Binder design against a plant trafficking protein particle complex subunit

The target is a subunit of the trafficking protein particle complex from a flowering plant (Mesangiospermae), possibly a single domain of the full protein.

Target sequence: MASRSQLRLIFMQFSSITFGMAAIYSLYIINKSGGLIYYKDYGSSGRMDTNDSLRVASLWHSMHAISQQLSPVSGCTGIELLQADTFDLHCFQSLTGTKFFVVCEPGTQHMESLLKFSYELYTDYVLKNPFYEMEMPIRCELFDINLAQAVQKDRVAFLGR

The design began as a 69-residue minibinder with this sequence: DDDGERLPLRVILRSDGKPVEIWVVIIKLDDDNVITIEVTYPDGTTAIFEAIFDPDNPFKVEITKKKEN

Computed backbone of the complex, before any changes:
């Protein structure tokens, strides 16, 4: 009785410690011209303010521009990682200049893999659509659904791998 | 708060060679879509920049160098 209750309590504490709640806040796709073509909020409850999302995107964009102007070396192509005390931002840029970034809890792992997978979804479901024009907003349900599954699977894949 | 936020941001820049690390401190954040930042480079030098966002498109930003040490 007592040992079983202790095991449940320990398991609950362990699960709380090892299971990051809502680790991924949001994901953005920005075309080479600076236009926002995709935005998704992944359940940062209490943090789902449109103004907060725009402020994060604006912060990223200013840091991206700084990185290009301020690089001490030529050949800098942008931000790979931006770490703050309240969030991490990971960025992937395609060869055509389309930028993918995710905002997440500090220390969230495997975000680079998520972004590369998001790019694969973009190429498979959006760019291979003969009616899609480059740089236009993404309006594809299958892209949305598969990306949402990847966000959930990133947590599951982290545990399953 | 607009005056007390001095949290350093660690920024890793993508390059052809090794990643480059810089440190960024937001010095001022005001209501007119303007952010003033101080950048510290790997050699210890600093520069101050002002980033002004387009009010109609927050992903369009103009950055101006204000000071360099």
């Amino acid at each position: 009785m007592a040992s079983r209750s202790q095991l449940r309590l320990i398991f609950m504490q362990f699960s709380s410690i090892t299971f990051g709640m809502a680790a991924i806040y949001s994901l953005y796709i920005i075309n080479k011209s600076g236009g926002l073509i995709y935005y998704k909020d992944y359940g940062s409850s209490g943090r789902m303010d449109t103004n907060d999302s725009l402020r994060v995107a604006s912060l990223w964009h200013s840091m991206h521009a700084i990185s290009q102007q301020l690089s001490p070396v030529s050949g800098c192509t942008g931000i790979e990682l931006l770490q703050a005390d309240t969030f991490d931002l990971h960025c992937f840029q395609s060869l055509t200049g389309t930028k993918f970034f995710v905002v997440c809890e500090p220390g969230t792992q495997h975000m680079e893999s998520l972004l590369k997978f998001s790019y694969e979804l973009y190429t498979d479901y959006v760019l291979k659509n003969p009616f899609y024009e480059m740089e236009m907003p993404i309006r594809c349900e299958l892209f949305d659904i598969n990306l949402a599954q990847a966000v959930q699977k990133d947590r599951v894949a982290f545990l399953g791998r | 708060d607009d005056d007390g936020e001095r949290l350093p941001l660690r920024v890793i820049l993508r390059s052809d060679g090794k990643p480059v690390e810089i440190w960024v401190v937001i010095i001022k954040l005001d209501d007119d879509n303007v952010i003033t930042i101080e950048v510290t480079y790997p050699d210890g030098t600093t520069a101050i920049f002002e980033a002004i966002f387009d009010p109609d498109n927050p992903f369009k930003v103009e950055i101006t160098k204000k000071k360099e040490n």

The site on the target comprised a helical stretch near the N terminus, a helix running through R55 to L70, the following loop, and a strand containing E80 to Q83. At the start, the binder's first strand paired with that target strand, while its other strands laid hydrophobic side chains against the longer helix. All structures and outcomes here were computed, with binding judged from modelled interfaces and never measured. Each step applied one or more swaps to the incumbent, the best design up to that point.

Step 1. K60I improved predicted binding. The lysine, on the binder's fifth strand, had only grazed target S33, and the isoleucine made no lasting contact, so the contacts did not explain the gain. Isoleucine favors strand conformations and may have steadied this part of the binder. The variant became the incumbent.

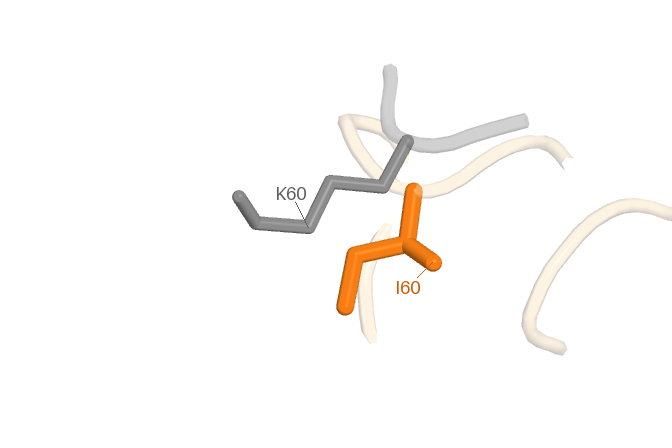
K60I, with the old binder laid onto the new pose, in the scheme of gray for old side chains, orange for new and blue for target residues, none of which is near enough to appear here. Only one of the repeated predictions is pictured each time, with dashes for its possible hydrogen bonds; the text follows the consensus of the predictions, so the two can differ.

Step 2. D3Q/K28Q/P55L left predicted binding essentially unchanged. Binder D3 gave up a salt bridge with target R8, while binder K28 lost both its packing on target L7 and its unfavorable proximity to the positive target R4. Losing an attraction and a repulsion together may have evened out. Loop position 55 had no stable contact either way, and the swaps were not kept.

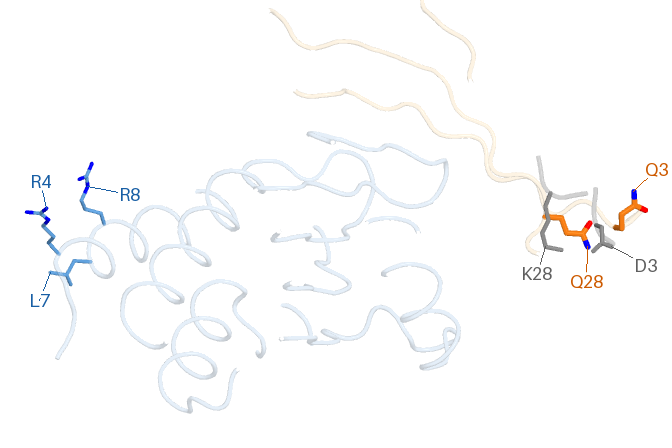
K28Q and D3Q, shown with target R4, L7 and R8.

Step 3. With G4E/E5N/V11M, predicted binding improved. The new glutamate in the binder's N-terminal loop formed a salt bridge and a backbone hydrogen bond with target R8, where glycine had made no steady contact. On the first strand, M11 packed against target L82, which the shorter valine had only brushed. Binder N5 remained peripheral. Charge pairing and better hydrophobic reach were both plausible causes, and all three swaps were carried forward.

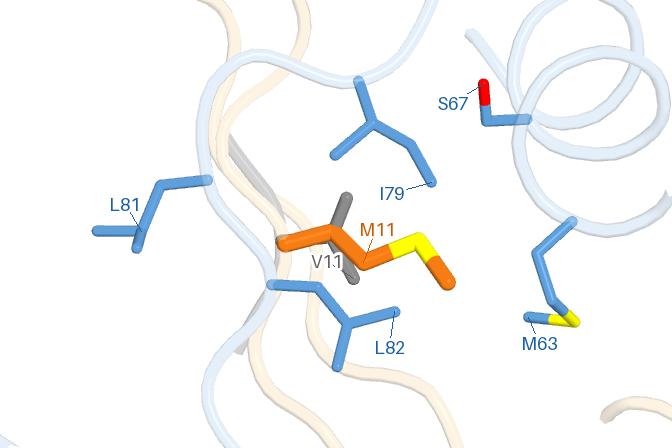
V11M among target M63, S67, I79, L81 and L82.

Step 4. V34L/I37F sharply reduced predicted binding. On the binder's third strand, position 34 lost its backbone hydrogen bond to target R4. F37 reached target I66 as well as the L70 that isoleucine had contacted, but binder I26 came off target M63. The larger ring may have crowded the sheet against the helix, though its effect could not be separated from that of V34L. The incumbent stayed.

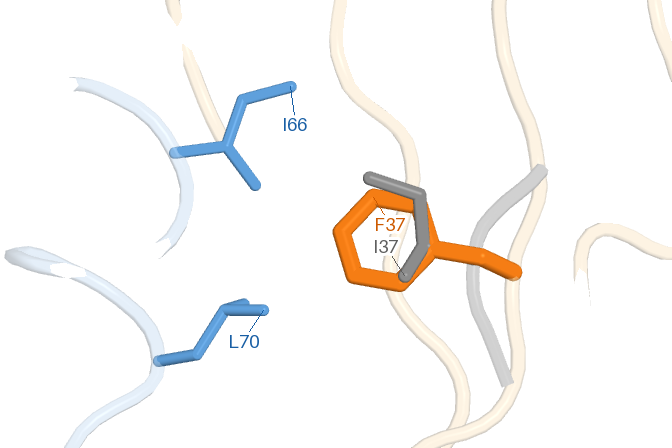
I37F beside target I66 and L70.

Step 5. S15A made no appreciable difference to predicted binding. In the loop after the binder's first strand, alanine packed on target C76, which serine had barely reached, and binder D16 gained a backbone hydrogen bond with target G75. Meanwhile, binder R14 lost its packing on target E80 and its hydrogen bond to the backbone of target C91. The loop appeared to trade one set of contacts for another, and serine was retained.

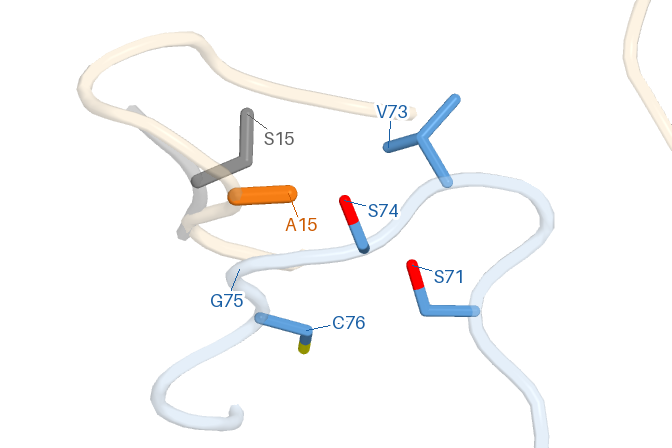
S15A next to the target loop residues S71, V73, S74, G75 and C76.

Step 6. After N5A/I22P/D31S, predicted binding was greatly reduced. Binder positions 5 and 31 were marginal before and after, but I22, on the second strand, had packed on target L70 and proline did not. Binder V20 lost target P72 as W23 moved onto target L70, S71 and P72. Proline lacks the amide hydrogen needed for sheet pairing, so a distorted strand was the likeliest explanation. The set was discarded.

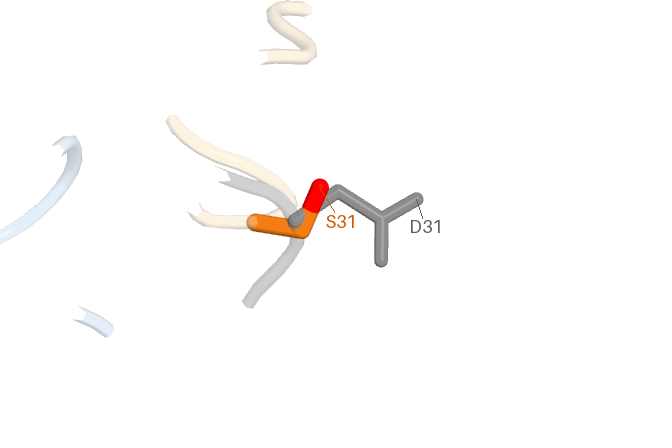
D31S, with the old binder laid onto the new pose and no target residue near enough to draw.

Step 7. W23P/L29V/I35L reduced predicted binding, and the pose shifted. Binder position 29 exchanged its packing and backbone hydrogen bond with target R4 for a contact with target L7, while position 35 moved from target R4 and L7 to L59. Position 23 had no steady target contact, but proline there may have disturbed the second strand. Binder L9, I12 and L13 each lost a packing partner, and none of the swaps was kept.

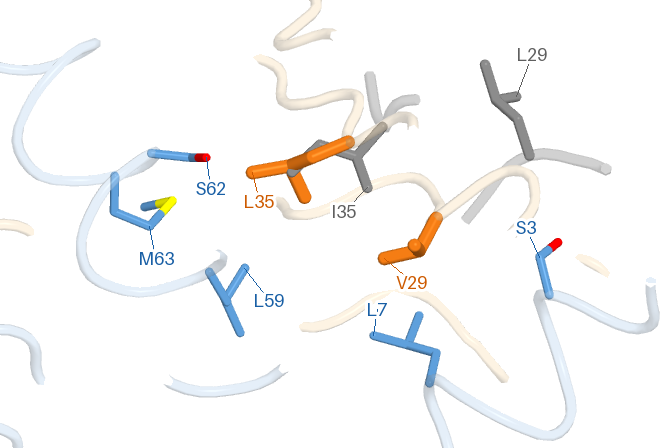
I35L and L29V with target S3, L7, L59, S62 and M63, the old binder laid onto the new pose.

Step 8. A large reduction in predicted binding followed L13A/K28Y. Binder L13, at the end of the first strand, had nestled among target S71, C76 and I79, a space that alanine was too small to fill. Neighboring binder R14 also lost hydrogen bonds to target G78 and C91. Y28 moved from target R4 onto R8 and F11. The pattern suggested that L13 anchored the end of the paired strand, although it was not tested alone. The incumbent was retained.

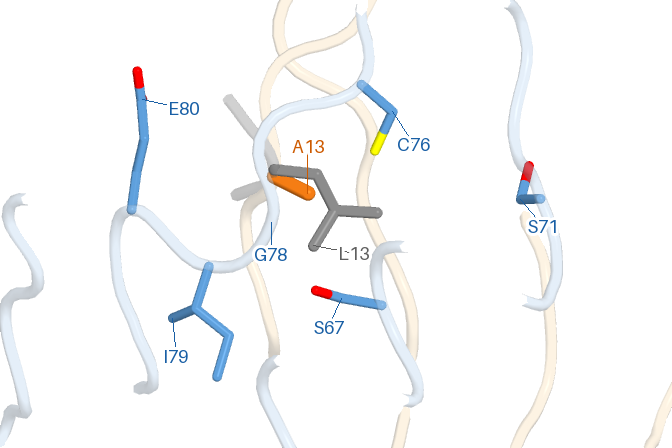
L13A surrounded by target S67, S71, C76, G78, I79 and E80.

Step 9. L29V on its own reduced predicted binding. The binder's loop leucine had packed against target R4 and made a backbone hydrogen bond to it, whereas valine held no steady contact. Binder I26 also lost target M63. A side chain branched close to the backbone probably suited this loop less well, and valine had less reach toward the arginine. Leucine stayed.

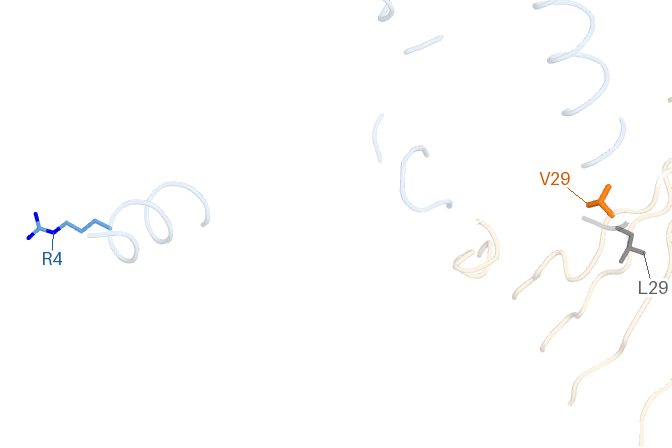
L29V near target R4.

Step 10. S15A/L29V/P58L also reduced predicted binding, with a shift in pose. Binder A15 again packed on target C76, and V29 again lost target R4. On the fifth strand, L58 packed against target R55, and its backbone hydrogen bond went to target S58 where proline's had gone to S62. Since L29V alone had been unfavorable, this result said little about P58L. The variant was dropped.

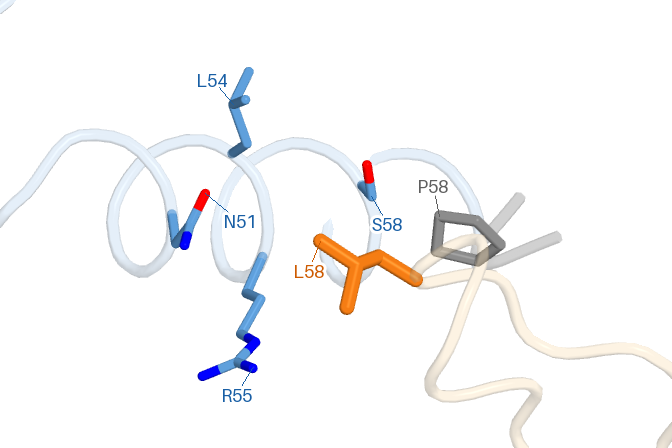
P58L with target N51, L54, R55 and S58, the old binder laid onto the new pose.

Step 11. Predicted binding was reduced by L9F/L29I/I35V. Binder F9 kept target L82 and A84 but exchanged target F11 for M63. Binder I29 packed on target R4 and L7 yet lacked the backbone hydrogen bond, as valine had. The smaller V35 lost target R4 and only skimmed L7. A looser hold on the target's N-terminal segment was a plausible cause, though no single swap could be blamed. The incumbent stood.

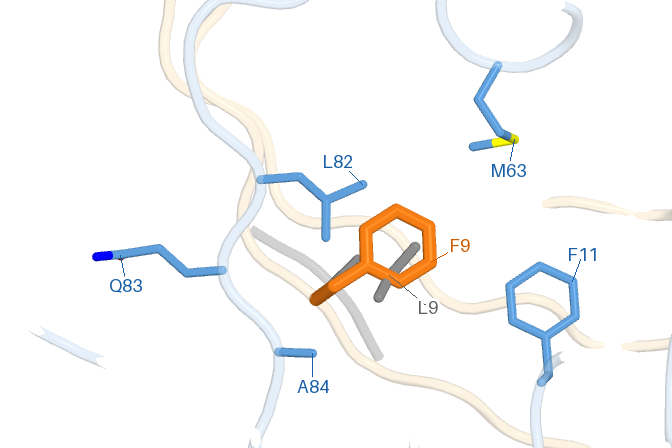
L9F among target F11, M63, L82, Q83 and A84.

Step 12. I12L/D30E/V61A left predicted binding about the same. Binder L12 preserved the backbone hydrogen bonds with target E80 and L81, although its side chain packed only on L81. Binder E30 lost a backbone hydrogen bond to target R4, and A61 largely withdrew from target I66. These losses seemed tolerable with the strand pairing intact, but the swaps were not adopted.

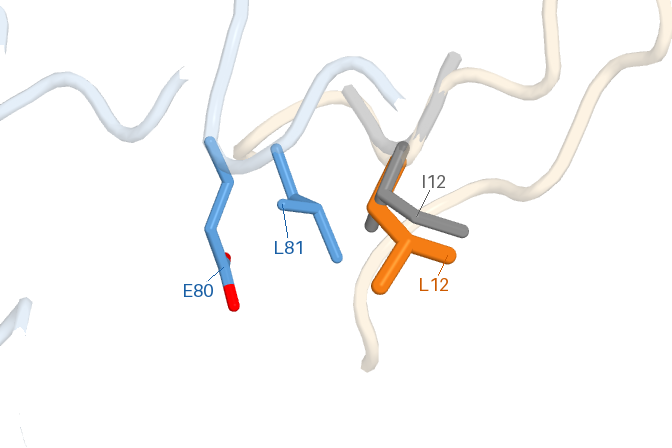
I12L alongside target E80 and L81.

Step 13. E4W/Y41I reduced predicted binding severely and shifted the pose. Tryptophan removed the binder's salt bridge and backbone hydrogen bond with target R8. On the third strand, Y41 had hydrogen-bonded to the backbone of target L70 and packed on P72, while isoleucine, shorter and without a hydroxyl, did neither. Binder L13 and V20 also lost contacts near the end of that helix. Either swap could have loosened the interface, and both were discarded.

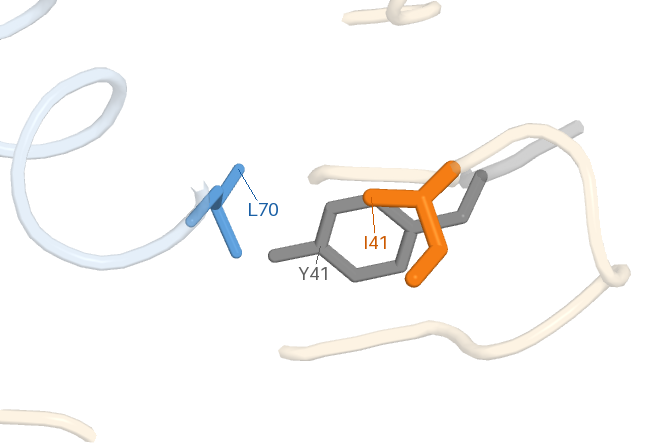
Y41I near target L70, with the old binder laid onto the new pose.

Step 14. I22L/P58L improved predicted binding. Binder L22 kept the packing on target L70. Binder L58 packed against target I10 and R55 and formed a backbone hydrogen bond with target L59, replacing proline's bond to target S62. Leucine offers both greater hydrophobic reach and a free backbone amide, which made position 58 the likelier source of the gain, though it was not isolated. Elsewhere, binder E4 paired with target R4, and binder S15 and V20 settled on target C76. This became the incumbent.

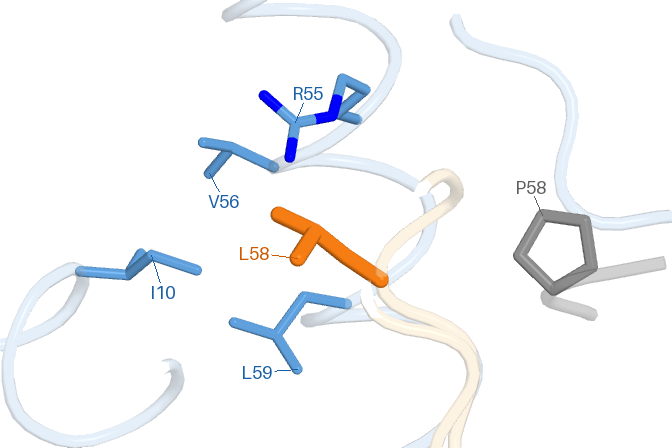
P58L with target I10, R55, V56 and L59, the old binder laid onto the new pose.

Step 15. With F59S/E62T, predicted binding was effectively unchanged. Binder F59 had packed on target S58 and S62, and serine kept S58, reached H61 and made a backbone hydrogen bond to S62. This polar patch of the helix apparently did not require an aromatic ring. Binder position 62 had no steady contact in either form, and neither swap was carried forward.

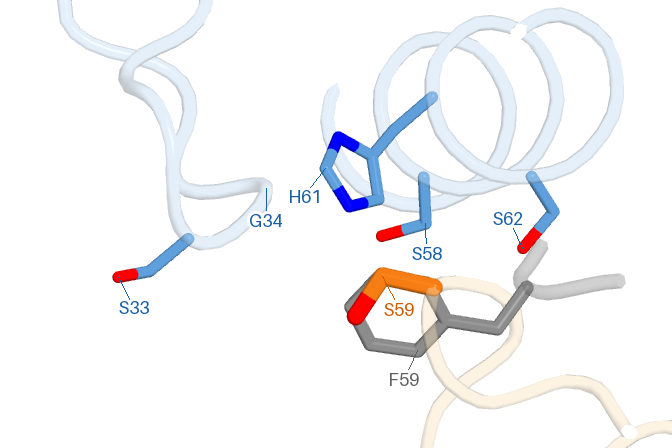
F59S with target S33, G34, S58, H61 and S62, the old binder laid onto the new pose.

Step 16. The loop swaps D16A/P19L/N57D reduced predicted binding. Binder A16 gained a backbone hydrogen bond with target G75, L19 packed on target E80, and D57 kept the backbone bond to target S58. However, binder R14 lost its E80 packing and C91 hydrogen bond, and V20 left target C76. Removing proline may have loosened the loop, but R14 had lost the same contacts without penalty in step 5, so the cause remained unclear. The incumbent was kept.

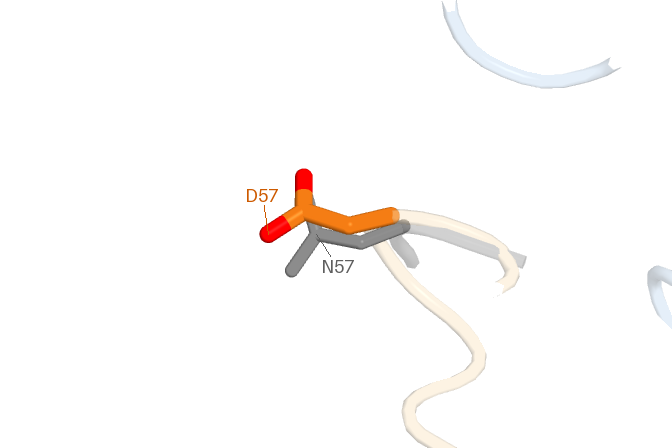
N57D, with no target residue near enough to draw.

Step 17. S15A/P42E produced no real change in predicted binding. Binder S15 already packed on target C76 in this incumbent, so alanine added little, and loop position 42 made no stable target contact as either residue. Binder E4 lost its salt bridge with target R4, and I12 and R14 came off target E80, without a net cost. The swaps were not retained.

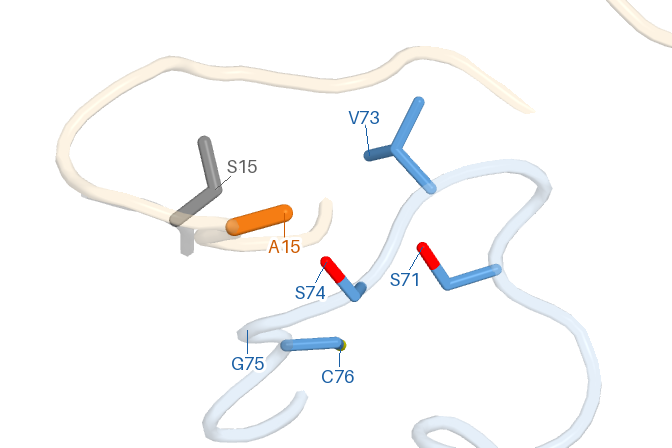
S15A beside target S71, V73, S74, G75 and C76.

Step 18. I26T reduced predicted binding. The isoleucine on the binder's second strand had packed on target L7, and the smaller, polar threonine made no steady contact. Binder F53 also lost target L7, and binder I60 lost target L59. This suggested that I26 supported a cluster of hydrophobic contacts between the sheet and the helices. Isoleucine was kept.

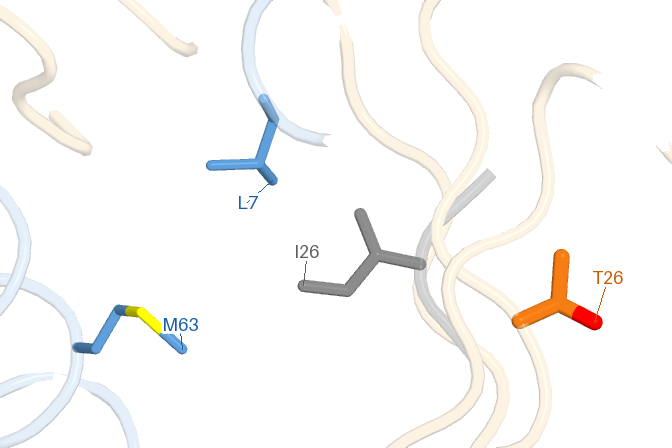
I26T near target L7 and M63.

The best design overall came from step 14 and carried G4E/E5N/V11M/I22L/P58L/K60I. Its predicted binding was greatly improved over the start, and its interface was modelled with confidence.

Final sequence: DDDENRLPLRMILRSDGKPVELWVVIIKLDDDNVITIEVTYPDGTTAIFEAIFDPDNLFIVEITKKKEN

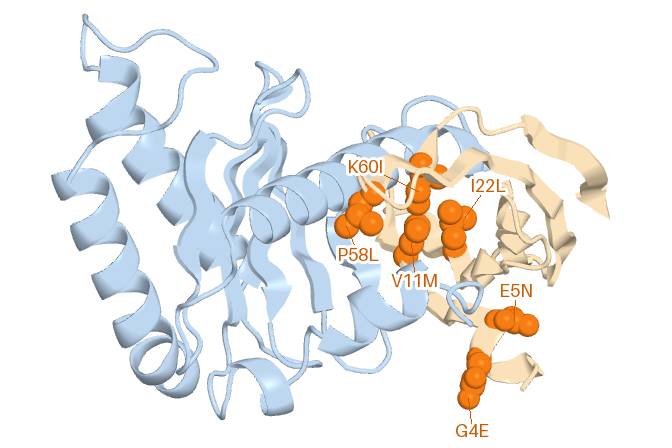
The whole final complex, with the target pale blue, the binder pale orange, and side chains that differ from the start as orange spheres.

The predictions favored a binder that paired a strand with the target and covered the adjacent helices with hydrophobic side chains. Binder R10, I12 and R14 supplied backbone hydrogen bonds along target T77 to Q83, with L9 and M11 packing on target L82 and a full-sized leucine at 13 sitting among target S71, C76 and I79. Target L70 was covered by binder L22, I37, V39, F49 and I63, while binder Y41 offered a hydroxyl to its backbone and a ring to target P72.

At the other end of the site, the favored designs had a hydrophobic residue at binder position 26 for target L7, leucine at 58 for target I10 and R55, isoleucine at 60, and an acidic residue at 4 near target R4 and R8. Binder positions 15, 42, 59, 61 and 62 tolerated the swaps tried.

The clearest changes to avoid were valine for leucine at binder position 29 and threonine at 26, each of which reduced predicted binding alone. Evidence from combined swaps also argued, less firmly, against proline in the second strand, extra bulk at 37, a small residue at 13, and loss of the tyrosine at 41.